Engineer: The target is a bacterial protein-tyrosine-phosphatase: MNYSILFICTGNICRSPMAEGLFQKITEDDEASFDVRSAGVATGGGQGPSKYTLDILKEEGIDLSSNKSQFLDRELIDWASHIFTMSASHLYTVNKMFPDVAEKTFLVTEFCDNELITRQDVPDPYGGNRNEYEHTRDLLNESLPSLVNFIKTNI

The starting binder is a nanobody, numbered sequentially along its chain: QVQLQESGGGLVQAGGSLRLSCAASGRSSQLRAIGWYRQAPGKERELVATIYRGGIPKYADSVRGRFTIARDNAKNTVYLQMNSLNPEDTAVYYCNAYQLDYSEAEFVDYWGQGTQVTVSS

Here is the predicted structure of the unmutated complex.
């Protein structure tokens, strides 16, 4: 099985690159093939991920230093089998921009079993310190495995 | 704006079966999930099963293998088939659904009135 996974936040420099890297790491040895990308709903493109996102990912054994931010467009939407947003506001925005993909667009925490996390936004760490980025990492680590199960159950 | 009506509850002996129904009406085309919660006396409400848009089910561990959730789109109705019932399944069962609020970009939940399921030993 081959899946095309797209993570969405605002600028594609903090949350969605972190989700991209962490998801690639947890699926790297899966028998199914996962092709993972990320994008933003409000970005000019061409920027690397934030320093703390890169540092945290590097400590997890993930190198995204060559990644560049990109704007969410029709090509990415059509490429994706599943679209995961960092917030309900992003989910709303994507559905307004591309109404035809509502059936494959989800909040990243929608399927998490932890009641404190399920259906909650992933907080934006932008402008914050390393602890805020670590909190974002921890929320994603708890939510992302549920997405693997959800994607693979979708028959 | 969305209304949920449960039916199918009742009294059944241990080992028996019941089928609950939840009919959705109103502006229900944008519901992201429809499912069932239950609340036993003195307990907090807990998830039983839910079915997401696209037909993917999710079950609580305590009911996996015994309960089956399914959606009939033609009737805009969700069913919970409950097999191998035991007295611990005794509760009020509530239909629940949620959707994205168009004005606030937040999720909003809808609840049915509940239907009693009683499993006698």
């Amino acid at each position: 099985m081959n899946y095309s996974i797209l993570f969405i936040c605002t600028g594609n420099i903090c949350r969605s690159p972190m989700a991209e890297g962490l998801f690639q790491k947890i699926t790297e040895d899966d028998e199914a093939s996962f092709d993972v990308r990320s994008a933003g709903v409000a970005t000019g493109g061409g920027q690397g991920p934030s320093k703390y996102t890169l540092d945290i990912l590097k400590e997890e054994g993930i190198d995204l230093s060559s990644n560049k931010s990109q704007f969410l467009d029709r090509e990415l939407i059509d490429w994706a089998s599943h679209i995961f947003t960092m917030s309900a506001s992003h989910l709303y925005t994507v559905n307004k921009m591309f109404p035809d993909v509502a059936e494959k667009t989800f909040l990243v925490t929608e399927f998490c079993d932890n009641e404190l996390i399920t259906r909650q936004d992933v907080p934006d760490p932008y402008g914050g310190n390393r602890n805020e980025y670590e909190h974002t990492r921890d929320l994603l680590n708890e939510s992302l495995p549920s997405l693997v199960n959800f994607i693979k159950t979708n028959i | 704006q969305v209304q949920l009506q449960e039916s199918g509850g009742g009294l059944v002996q241990a080992g028996g079966s019941l089928r609950l129904s939840c009919a959705a009406s109103g502006r229900s085309s944008q519901l992201r999930a429809i499912g069932w919660y239950r609340q036993a006396p003195g307990k907090e409400r807990e998830l039983v099963a839910t079915i997401y848009r696209g037909g993917i089910p999710k079950y609580a561990d305590s009911v996996r293998g015994r309960f089956t959730i399914a959606r009939d789109n033609a009737k805009n109705t969700v069913y919970l088939q409950m097999n191998s019932l035991n007295p611990e399944d005794t509760a009020v069962y509530y239909c629940n659904a949620y959707q994205l609020d168009y004005s606030e970009a937040e999720f909003v939940d809808y609840w049915g009135q509940g239907t009693q399921v009683t499993v006698s030993s």

Where do they meet?

Analyst: On a target surface mixing hydrophobic residues (Leu91, Tyr92, Leu107, Phe111, Phe150) with charged ones (Glu103, Glu110, Asp113, Arg119). Every structure and outcome here is computed, not measured.

Engineer: With Arg32→His in CDR1, Tyr52→Thr in CDR2 and Tyr98→Gln in CDR3, does the binder hold on as well as before?

Analyst: No, it is predicted to hold far less well. Its Arg32 had a salt bridge to target Glu110 and a hydrogen bond to the Thr105 backbone. Its Tyr52 lay against target Phe111, while its Tyr98 hydrogen-bonded to Glu110 and packed against Arg119. The variant has no reliable placement, and blame cannot be divided among the swaps.

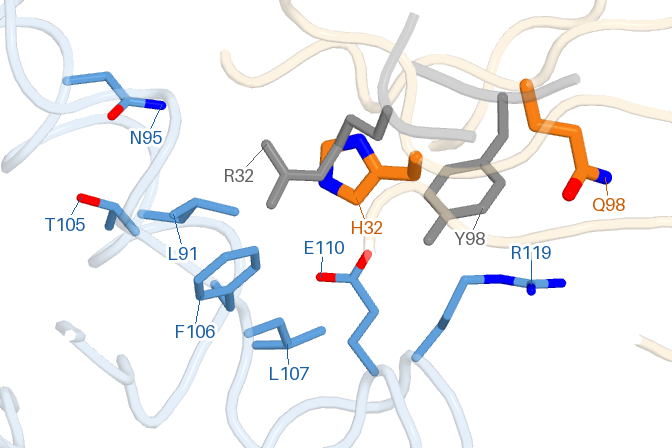
Arg32→His and Tyr98→Gln near target Thr105, Glu110 and Arg119, with old side chains gray, new ones orange and target residues blue. Only one of the repeated predictions is pictured each time, with dashes for its possible hydrogen bonds; the text counts only contacts that most of the models share.

Engineer: Do Tyr102→Trp and Asp109→Arg, both in CDR3, push affinity up or down?

Analyst: Sharply down, in the prediction. Tryptophan packs against target Tyr92, which tyrosine only grazed, but the binder's salt bridge to target Arg119 becomes a meeting of positive charges. Binder Ala105 also leaves target Ser89. Repulsion is a plausible cause, though not isolated.

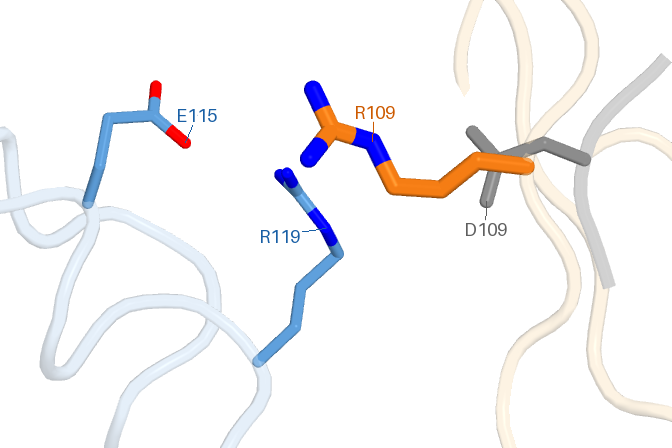
Asp109→Arg near target Glu115 and Arg119.

Engineer: Where does Tyr52→Arg alone stand against the best design so far?

Analyst: Behind it in predicted binding. Arginine still reaches target Phe111, but binder Tyr98 stops packing against target Glu110. An aromatic ring probably suits this hydrophobic spot better than a flexible, charged chain.

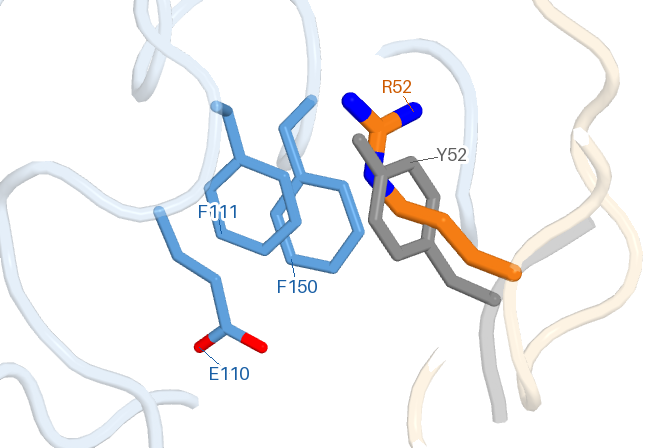
Tyr52→Arg near target Glu110, Phe111 and Phe150.

Engineer: Do Arg53→Tyr and Lys58→Arg in CDR2, with Phe107→Gln in CDR3, make it stick better?

Analyst: No, predicted binding is much worse, with no dependable pose. Binder Arg53 and Lys58 had salt bridges to target Glu103 and Asp113, and binder Phe107 nestled against target Leu91, Leu107 and Arg119. Polar glutamine may suit that niche poorly, but any of the swaps could contribute.

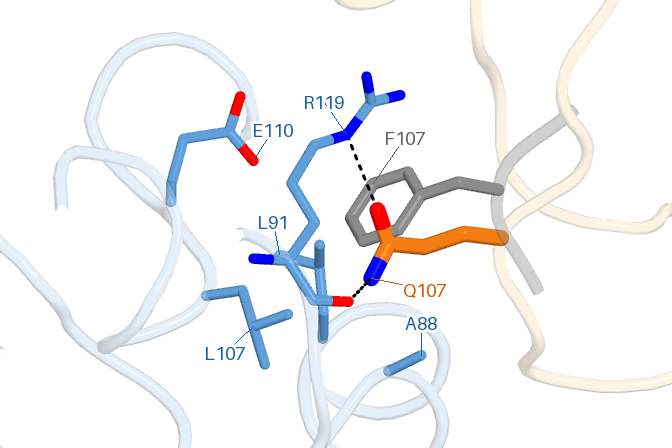
Phe107→Gln near target Leu91, Leu107 and Arg119.

Engineer: Does the Arg53→Lys variant hold on as well?

Analyst: Yes, about as well, by prediction. Lysine keeps the salt bridge to target Glu103 without arginine's packing against it, so either positive side chain seems to serve. The starting design stays.

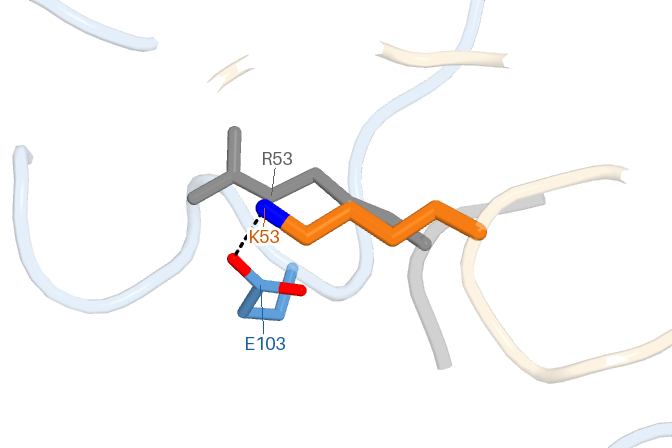
Arg53→Lys beside target Glu103.

Engineer: Which way do Ile56→Thr in CDR2 and Ala105→Val in CDR3 move affinity?

Analyst: Up, as modelled, and both swaps carry forward. Threonine keeps isoleucine's contacts with target Phe150 and Thr153, and neighbouring binder Pro57 now meets Thr153 too. The bulkier valine touches target Ala88 as well as Ser89. A closer fit at either place could explain the gain.

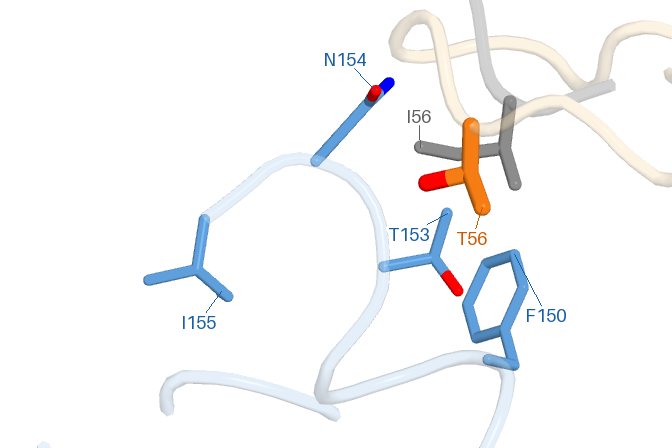
Ile56→Thr near target Phe150 and Thr153.

Engineer: Where do Tyr102→Met and Phe107→Asn leave us relative to that design?

Analyst: Far behind in predicted binding. Two binder rings go, one from target Tyr92 and one from the niche by target Leu91 and Leu107, and no convincing pose emerges. A polar residue at binder position 107 is again suspect, but again has company.

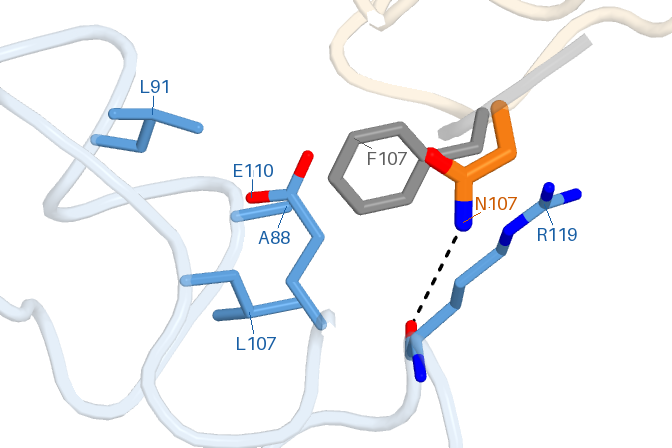
Phe107→Asn near target Leu91, Leu107 and Arg119.

Engineer: Do Arg53→Tyr, Thr56→Ile and Tyr102→Glu improve binding?

Analyst: No, they are predicted to weaken it. Binder Tyr53 packs against target Ala102 and Glu103 but forfeits the salt bridge, while binder Glu102 stays against target Tyr92 and gains one with Lys96. Isoleucine keeps threonine's partners, yet binder Pro57 loses target Thr153, and binder Tyr98 its packing on Glu110. The new charge pair apparently cannot offset the rest.

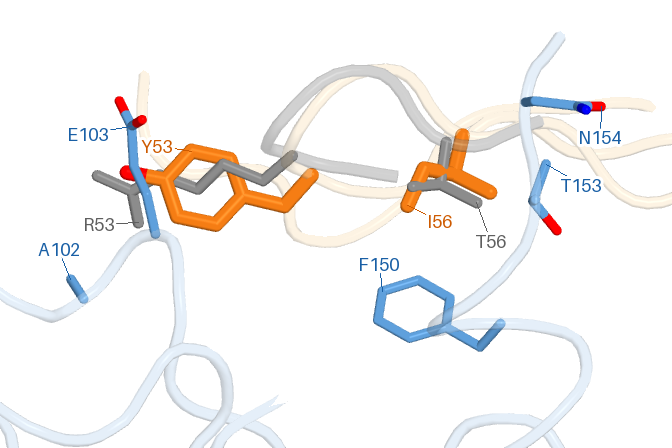
Thr56→Ile and Arg53→Tyr near target Ala102, Glu103, Phe150 and Thr153.

Engineer: Does the grip hold with Tyr52→Asn and Phe107→Val?

Analyst: No, it is expected to be far weaker, and the placement becomes uncertain. In the best design so far, binder Tyr52 spans target Phe111 and Phe150, while binder Phe107 covers the leucine niche. Both replacements are smaller and probably leave hydrophobic surface uncovered.

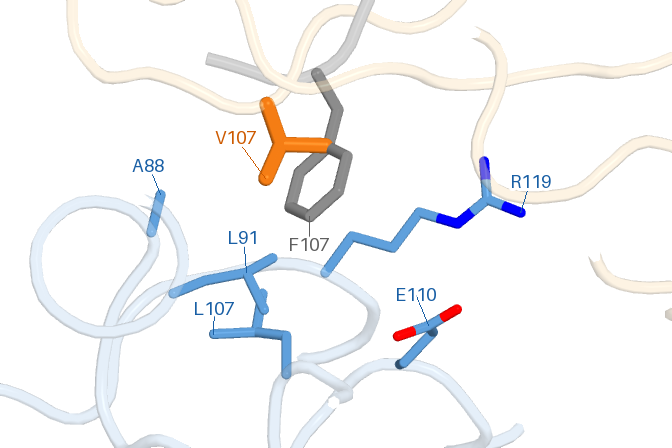
Phe107→Val near target Leu91, Leu107 and Arg119.

Engineer: Is it up or down for Tyr52→Leu with Leu100→Thr in CDR3?

Analyst: Steeply down, the prediction says. Leucine at 52 still meets both target phenylalanines, but threonine at 100 only brushes target Leu91, where leucine packed against both Leu91 and Tyr92. Binder Arg53 also loses packing on target Glu103, and binder Thr56 and Pro57 leave Thr153. Either swap may loosen the fit.

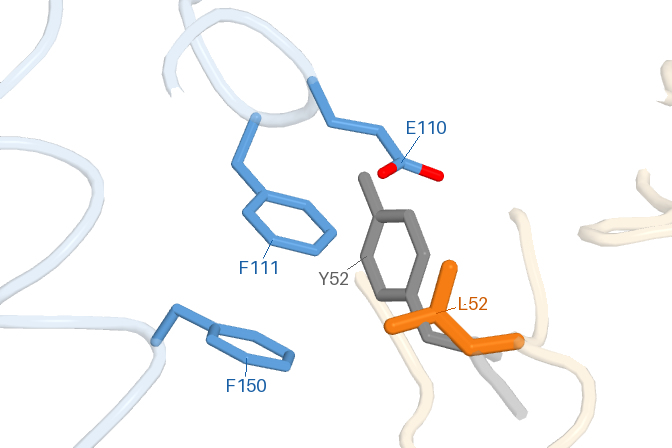
Tyr52→Leu near target Phe111 and Phe150.

Engineer: How does a variant with Arg53→Phe, Tyr102→Glu and Val105→Ile compare?

Analyst: It is ahead in predicted affinity and becomes the best design so far. Binder Phe53 trades the salt bridge for packing against target Ala102 and Glu103. Binder Glu102 retains target Tyr92, and the longer Ile105 adds Tyr92 to its contacts with Ala88 and Ser89. No swap earns the credit alone, but the Glu103 salt bridge looks dispensable.

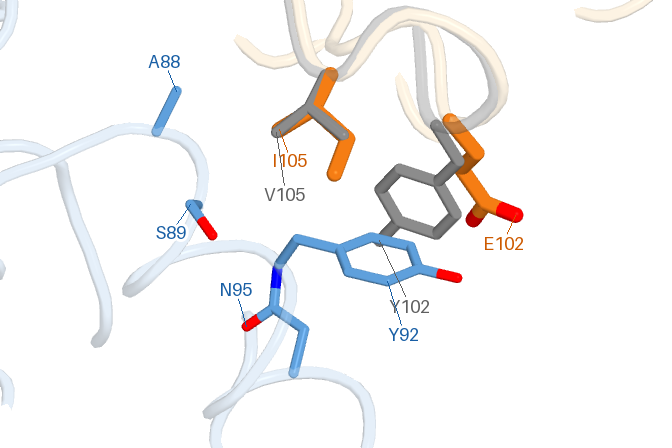
Val105→Ile and Tyr102→Glu near target Ala88, Ser89 and Tyr92.

Engineer: Does Phe107→Ile by itself help it stick?

Analyst: No, computed binding is far worse. Isoleucine keeps target Arg119 but loses Leu91 and Leu107. Binder Pro57 and Ile105 lose target Thr153 and Ala88 respectively, and a new hydrogen bond from binder Asn96 to Arg119 does not compensate. Being hydrophobic seems insufficient here: the niche appears to need the ring's breadth and reach.

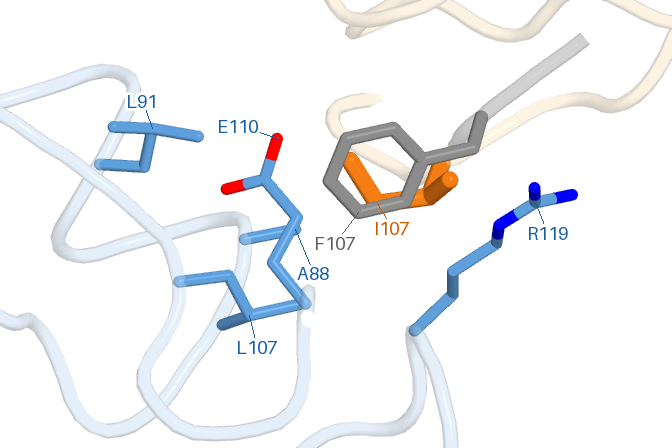
Phe107→Ile near target Leu91, Leu107 and Arg119.

Engineer: Does Ala33→Gly in CDR1 hold on as well?

Analyst: No, less well, as modelled. Neither residue touches the target steadily, so the contacts do not explain it. Glycine might make the backbone beside binder Arg32 too flexible.

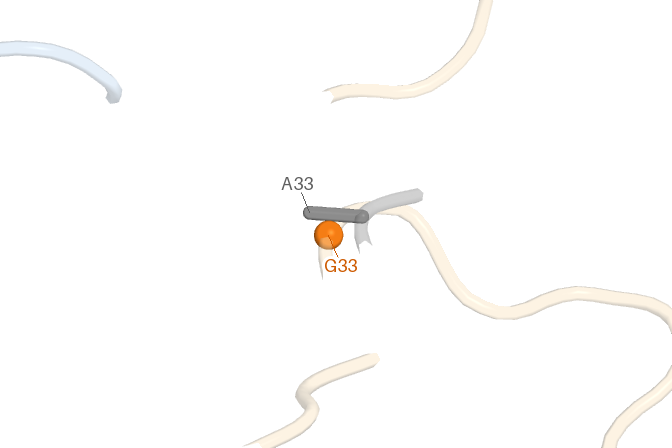
Ala33→Gly, with no target residue close enough to be drawn.

Engineer: Does Phe53→Leu raise or lower affinity?

Analyst: It raises predicted affinity, so leucine is kept. It rests against target Glu103 but gives up Ala102. The smaller side chain may fit more comfortably, though the contacts alone do not account for the gain.

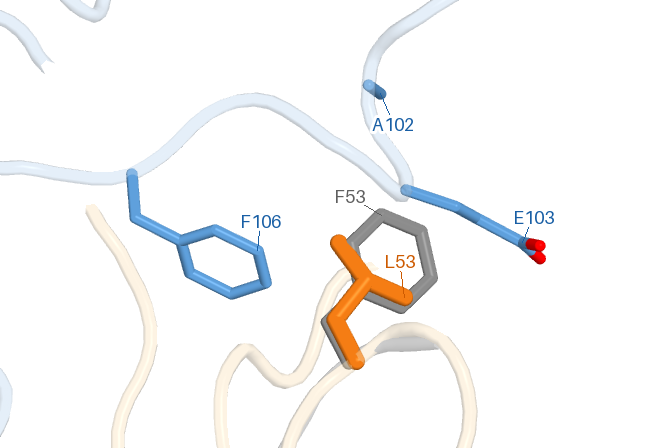
Phe53→Leu near target Ala102, Glu103 and Phe106.

Engineer: Where do Leu53→Met and Tyr98→Met stand against that?

Analyst: Far behind, in the prediction. Binder Met53 regains target Ala102. Binder Met98 still packs against target Glu110 and Arg119 but lacks tyrosine's hydrogen bond to Glu110, and binder Arg32 loses its contact with target Leu91. The missing hydrogen bond is a reasonable suspect, although the swaps come together.

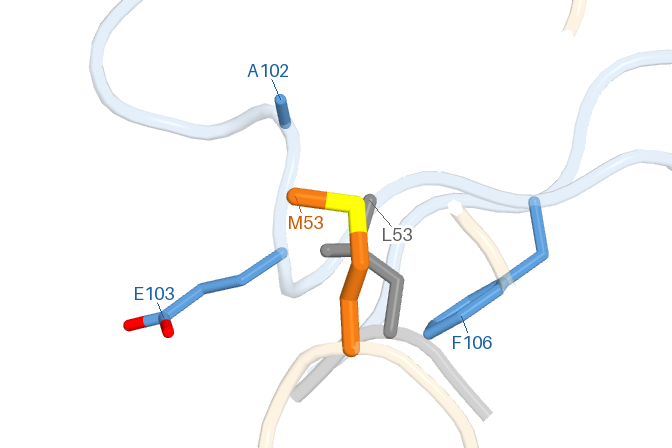
Leu53→Met near target Ala102, Glu103 and Phe106.

Engineer: Which design is best overall?

Analyst: The one differing from the start by Arg53→Leu, Ile56→Thr, Tyr102→Glu and Ala105→Ile. It is predicted to bind far better, with a confidently modelled interface: QVQLQESGGGLVQAGGSLRLSCAASGRSSQLRAIGWYRQAPGKERELVATIYLGGTPKYADSVRGRFTIARDNAKNTVYLQMNSLNPEDTAVYYCNAYQLDESEIEFVDYWGQGTQVTVSS

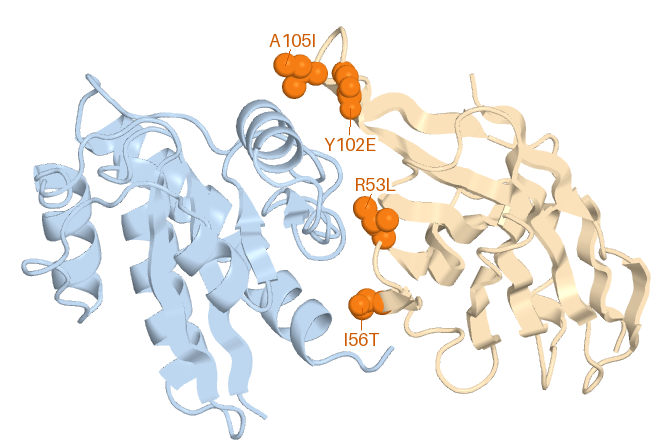
The final complex, with the target pale blue, the binder pale orange and side chains that differ from the start as orange spheres.

Engineer: So what does this target want from a binder?

Analyst: The predictions favor aromatic rings at binder position 107, against target Leu91 and Leu107, and at 52, against Phe111 and Phe150. Single swaps support both, as they do leucine over phenylalanine at 53 and alanine over glycine at 33.

The other preferences rest on grouped swaps. The favored binder keeps Arg32 and Tyr98 bonded to target Glu110, Lys58 paired with Asp113, and Asp109 with Arg119. Its hydrophobic Leu100 and Ile105 cover the target helix bearing Tyr92, its acidic Glu102 pairs with Lys96, and its small Thr56 sits with Pro57 against Thr153.

The predictions argue against shrinking the rings, making the hydrophobic anchors polar, removing Tyr98's hydrogen bond, or facing target Arg119 with a positive charge.